Interviewer: The target is a glutaredoxin from Gammaproteobacteria.

Target sequence: MKQYELFYFPSCPFCQFVLNELPAIDKQVSLKNIMDNFDYRNELMAGGGKTQVPCLKIINDDKTQWLYESQDIVDFLKAE

Starting minibinder: GSGSSSSDEEIREFLLEKLEQVLDKTGEKSPRAERVREKLRRGVSKEVIREFVDVMIEIMRDKLPPKVYPKFVKSMRELLRKLLG

Backbone model:
Amino acid sequence: MKQYELFYFPSCPFCQFVLNELPAIDKQVSLKNIMDNFDYRNELMAGGGKTQVPCLKIINDDKTQWLYESQDIVDFLKAE
Amino acid sequence: GSGSSSSDEEIREFLLEKLEQVLDKTGEKSPRAERVREKLRRGVSKEVIREFVDVMIEIMRDKLPPKVYPKFVKSMRELLRKLLG
Repeated sequence: MKQYELFYFPSCPFCQFVLNELPAIDKQVSLKNIMDNFDYRNELMAGGGKTQVPCLKIINDDKTQWLYESQDIVDFLKAE
Repeated sequence: GSGSSSSDEEIREFLLEKLEQVLDKTGEKSPRAERVREKLRRGVSKEVIREFVDVMIEIMRDKLPPKVYPKFVKSMRELLRKLLG
């Protein structure tokens, strides 16, 4: 069972693009605001390799995948 | 002691990082954006924060879908209010 976590920042324009699409996407996406919790920013750097947002963390049983770029994130979530 | 300079440094780094991401992603070469980037390299003040917000709104005007741009502008203005007190 896949889990989706979006690392984001509200005033990031590319994050707003993803957030605008989420209501039409029939998936539960947990939101991790990197301004609210420094641990989220550290997690993003350690796992994804850079602090750039938006970034989607995809947890699939044994594997974690990190997907950057707002367009790619939206396309991925729509395709499931 | 004096925590205000530490807090300002975190704000400065954050704003600079976000401006640089936008400039990199959009390829924008605006002299106004370059001036704000240079000001953020040196420090942060209420004036610089206002300039940052203004230039971000300006750059993204024709770079976001029409239904997304107003939400971005609102979020930038909320950031501005929080940072200015």

Designer: Every structure and outcome here comes from computational prediction, not measurement.

Interviewer: The first mutant carries Q21L and L64Y. Binder Gln21 touches target Gln52 and hydrogen-bonds to the Val53 backbone, while binder Leu64 rests on target Pro13. Might it bind more poorly?

Designer: Yes, much poorer binding is expected, and no reliable complex emerges. Leucine cannot make that hydrogen bond, and tyrosine may crowd the proline.

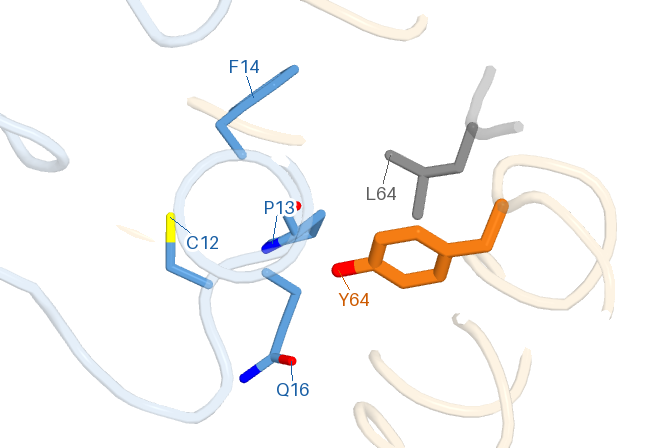
L64Y near target Pro13 and Phe14, with the old side chain gray, the new one orange and target residues blue. Throughout, dashed lines are the polar contacts of just the one model drawn; a bond that most other predictions lack is treated as absent in the text.

Interviewer: Next, L64F comes with F72R. Binder Phe72, in helix 4, lies against target Ser11 and Pro13. Is binding lost?

Designer: Yes, predicted binding falls steeply, leaving the placement uncertain. Both mutations alter the nonpolar cover over target Pro13, which probably suits a charge poorly.

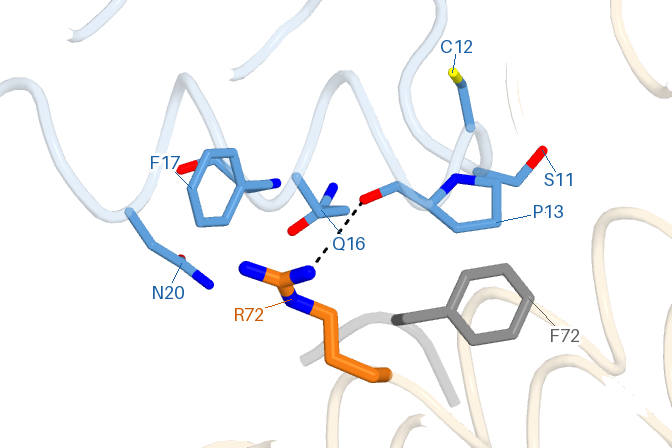
F72R near target Ser11, Pro13 and Gln16.

Interviewer: F72T replaces that ring alongside S75N. Binder Ser75 touches target Ser11 and hydrogen-bonds to Gln16. Do they cost us anything?

Designer: Yes, a great deal of predicted binding, with no convincing arrangement left. Threonine may be too small to replace the ring, though asparagine could also be responsible.

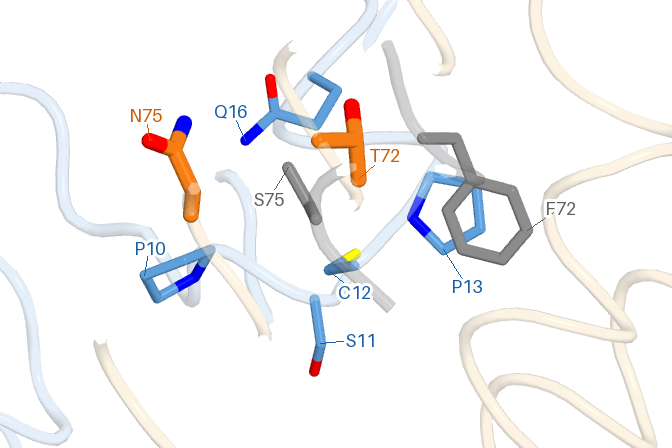
F72T and S75N near target Ser11, Pro13 and Gln16.

Interviewer: What affinity change is expected from S75A alone, which removes the hydroxyl bonded to target Gln16?

Designer: An increase, so this becomes the template, the design that subsequent mutations build on. Ala75 fits against target Pro10 and Ser11. A small, helix-favoring methyl group apparently serves better here than the hydrogen bond.

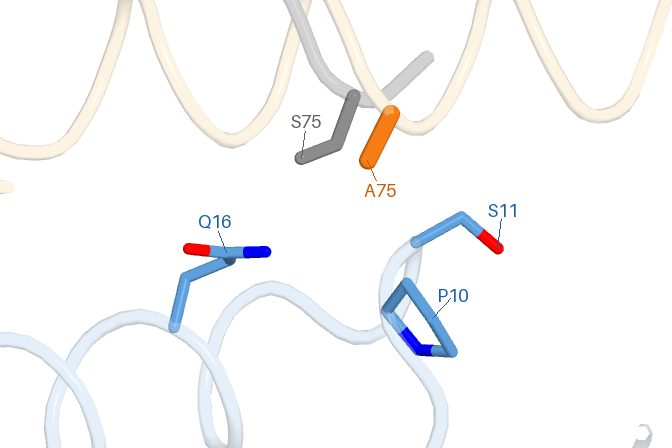
S75A near target Pro10, Ser11 and Gln16.

Interviewer: Now A75K replaces that alanine, while E17Y changes a helix 1 glutamate that hydrogen-bonds to target Thr51. Is this mutant worth synthesizing for tighter binding?

Designer: No, it is predicted to bind worse. Lys75 keeps alanine's partners, but Tyr17 only grazes target Gln52. The missing Thr51 bond may contribute.

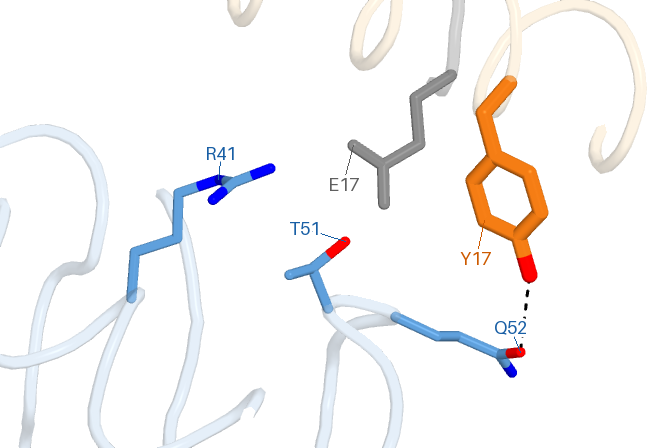
E17Y near target Thr51 and Gln52.

Interviewer: Should we avoid L64F with A75R, replacing the binder residues beside target Pro13 and Pro10, respectively?

Designer: Yes, predicted binding drops sharply, and the model finds no dependable fit. Both side chains grow, so crowding is plausible at either site.

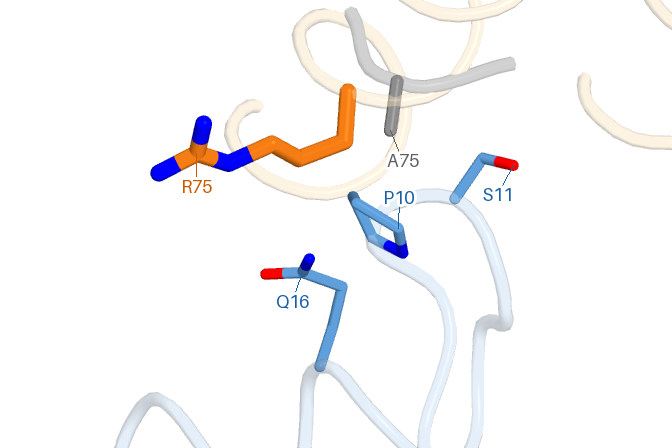
A75R near target Pro10 and Ser11.

Interviewer: Consider F14I with M76N. Binder Phe14 now touches target Phe9, and binder Met76 touches target Ser11. Might this mutant bind more poorly?

Designer: No, it is predicted to bind far better and becomes the template. Ile14 nestles among target Phe9, Ile34, Met35, Phe38 and Arg41, while Asn76 hydrogen-bonds to the target's Ser11 backbone. Binder Glu10 and Glu13 gain salt bridges to target Arg41, although some contacts go, including binder Gln21's backbone bond. Compact isoleucine may let helix 1 settle closer, but either mutation could drive the gain.

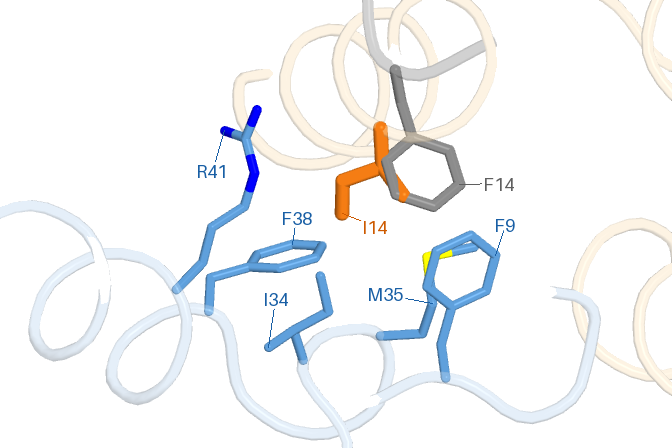
F14I among target Phe9, Ile34, Met35, Phe38 and Arg41.

Interviewer: Binder Lys18 touches target Phe9 and Cys12 and hydrogen-bonds to the Val53 backbone. Binder Leu79 brushes target Ser11 and Met35. Is binding lost with K18F and L79S?

Designer: Yes, predicted binding declines greatly. Phe18 keeps the packing without the hydrogen bond, Ser79 bonds to target Ser11, and binder Glu17 stops packing against target Thr51. A rigid ring may fit badly, or serine may offer too little nonpolar surface.

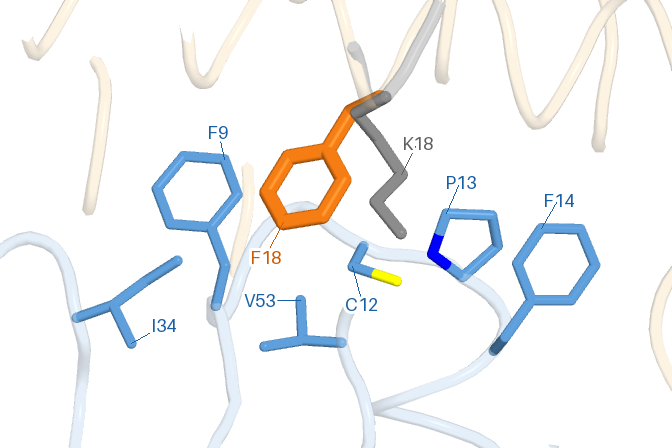
K18F near target Phe9, Cys12 and Val53.

Interviewer: E28D shortens a binder loop residue with no lasting target contact. Does it cost anything?

Designer: No, predicted binding holds about level, and the template stays. Asp28 also makes no consistent contact, which probably explains it, though binder Lys18 now touches target Pro13.

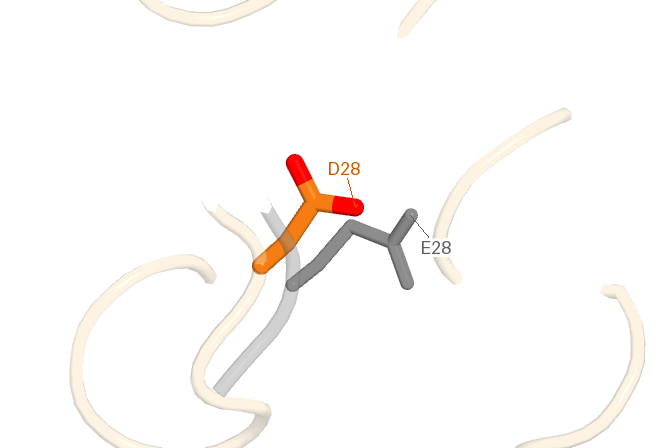
E28D, with no target residue close enough to draw.

Interviewer: In helix 1, Leu15 skims target Met35, and Val22 sits against target Pro13 and Phe14. What affinity change is expected from L15Q with V22Y?

Designer: A large decrease. Gln15 only grazes target Phe9 and Met35, and Tyr22 has no stable partner. Binder Glu10 also loses its salt bridge. Tyrosine may be too big for valine's niche, disturbing the helix.

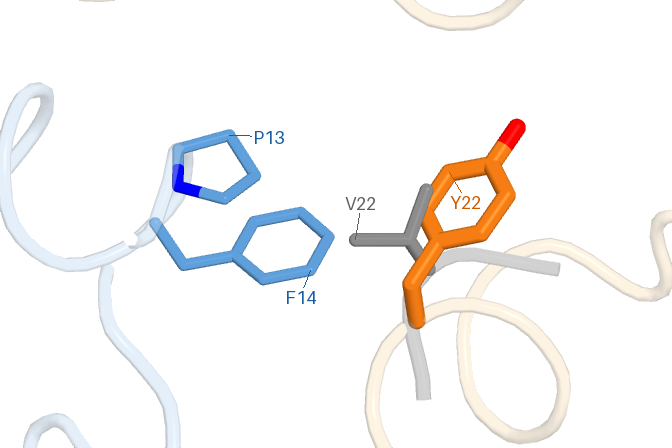
V22Y near target Pro13 and Phe14.

Interviewer: Binder Phe72 now covers target Ser11, Cys12, Pro13 and Gln16, and Leu79 still brushes the target. Is F72Y with L79N worth synthesizing?

Designer: No, it is predicted to bind far worse. Tyr72 keeps those contacts and hydrogen-bonds to the target's Ser11 backbone, while binder Asn76 loses its bond there. Asn79 touches target Pro10. The new hydroxyl may displace a useful interaction.

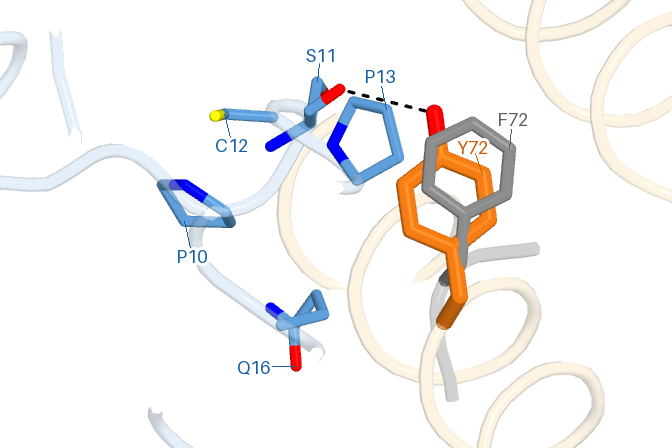
F72Y, from the mutant with L79N, near target Ser11, Cys12, Pro13 and Gln16.

Interviewer: Should F72Y be avoided when paired with L79I, which keeps that lightly contacting position nonpolar?

Designer: Yes, predicted binding again plunges. Ile79 just reaches target Pro10 and Ser11. Tyr72 again takes the Ser11 backbone bond from binder Asn76, which bonds to the serine's side chain instead. The repetition points toward tyrosine, although Leu79 changes in both mutants.

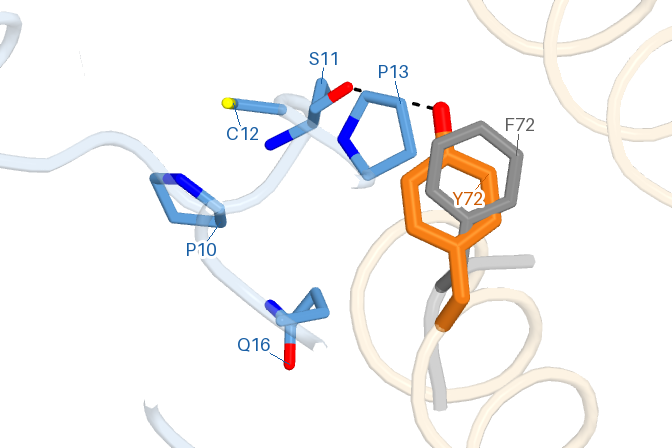
F72Y, from the mutant with L79I, near target Ser11, Cys12, Pro13 and Gln16.

Interviewer: Binder Glu17 now forms a salt bridge with target Arg41 and a hydrogen bond with Thr51. Binder Val68 touches target Gln16 and Asn20. Might E17D with V68S bind more poorly?

Designer: Yes, far poorer binding is expected. Asp17 keeps the salt bridge but seems too short for target Thr51. Ser68 trades packing for a hydrogen bond to target Asn20. Either loss could matter.

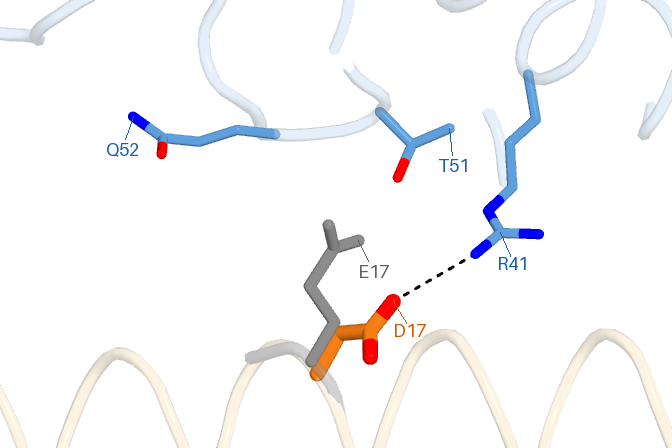
E17D near target Arg41 and Thr51.

Interviewer: Binder Glu10 touches target Phe38 and pairs with Arg41, while binder Gln21 lies against target Phe14 and Gln52. Is binding lost with E10T and Q21M?

Designer: Yes, predicted binding declines. Met21 keeps glutamine's partners, and Thr10 touches only target Phe38. Losing the charge pair is a plausible cause, though methionine also removes a polar group.

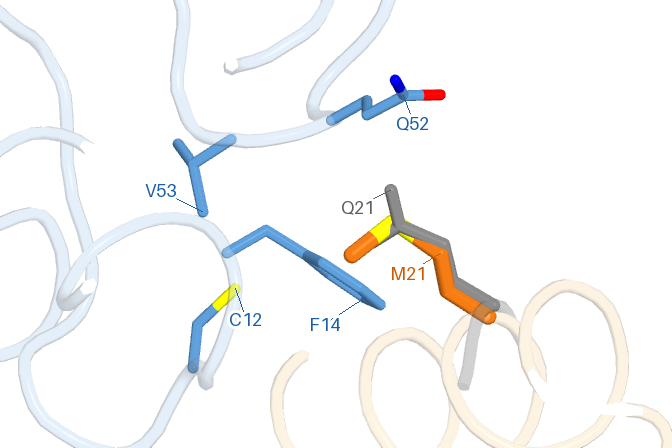
Q21M near target Phe14 and Gln52.

Interviewer: K18M replaces the lysine contacting target Phe9, Cys12 and the Val53 backbone, and V44L changes a loop residue without a regular target partner. Do they cost anything?

Designer: No, predicted binding improves, and this becomes the template. Met18 keeps the packing on target Phe9 and Cys12, and binder Gln21 regains its bond to the target's Val53 backbone. Binder Ile11 and Leu15 pick up target Met35 and Phe9, respectively. A flexible, uncharged chain may suit this nonpolar spot better than lysine or a ring. Leu44 makes no steady contact, but could help indirectly.

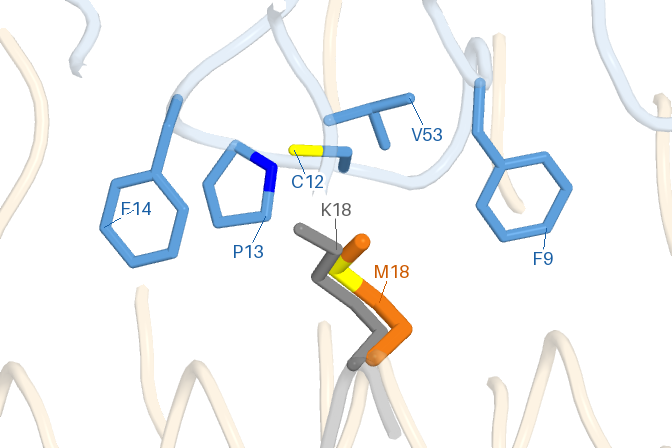
K18M near target Phe9, Cys12 and Val53.

Interviewer: Binder Asn76 hydrogen-bonds to both the backbone and side chain of target Ser11. What affinity change is expected from N76R?

Designer: A large decrease. Arg76 hardly reaches the serine and loses that bonding. Arginine is probably too long for a site that asparagine's short amide fits.

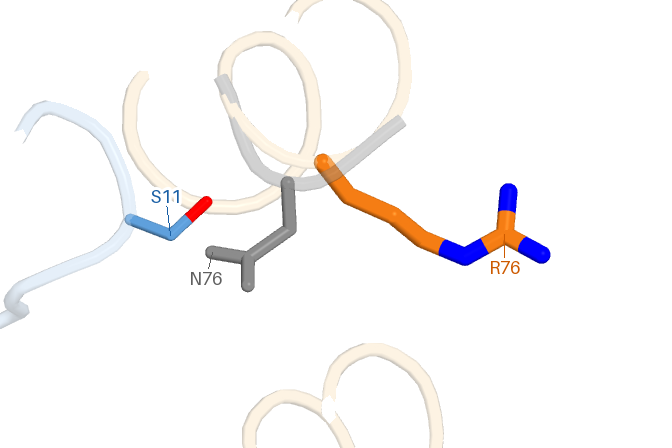
N76R beside target Ser11.

Interviewer: Which design comes out best?

Designer: The template carrying F14I, K18M, V44L, S75A and M76N. It has a confidently modelled interface and is predicted to bind far better than the start.

Final sequence: GSGSSSSDEEIREILLEMLEQVLDKTGEKSPRAERVREKLRRGLSKEVIREFVDVMIEIMRDKLPPKVYPKFVKANRELLRKLLG

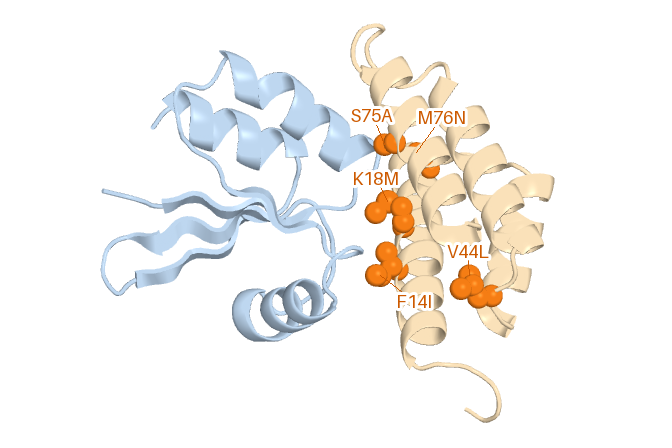
The final complex, with the target pale blue, the binder pale orange and side chains that differ from the start as orange spheres.

Interviewer: What does this target want from a binder?

Designer: The predictions favor compact or flexible nonpolar side chains along binder helix 1: Ile14 in the patch around target Phe9 and Met35, Met18 beside target Cys12, and Val22 against target Pro13 and Phe14. Around them, they favor glutamates near target Arg41, with Glu17 long enough to reach target Thr51, and Gln21 bonding to the target's Val53 backbone.

In binder helix 4 and the preceding loop, they favor Leu64 and Phe72 over target Pro13, Val68 against target Gln16 and Asn20, small Ala75 beside target Pro10, Asn76 bonding to target Ser11, and Leu79 near target Phe9 and Met35.

They disfavor arginine at binder position 76. Less certainly, because the mutations come in pairs, they disfavor rings at 17, 18, 22 and 64, long charged chains at 75, and replacing Phe72, even with tyrosine. An added hydrogen bond is no guarantee of better predicted binding, especially if it costs packing or displaces another.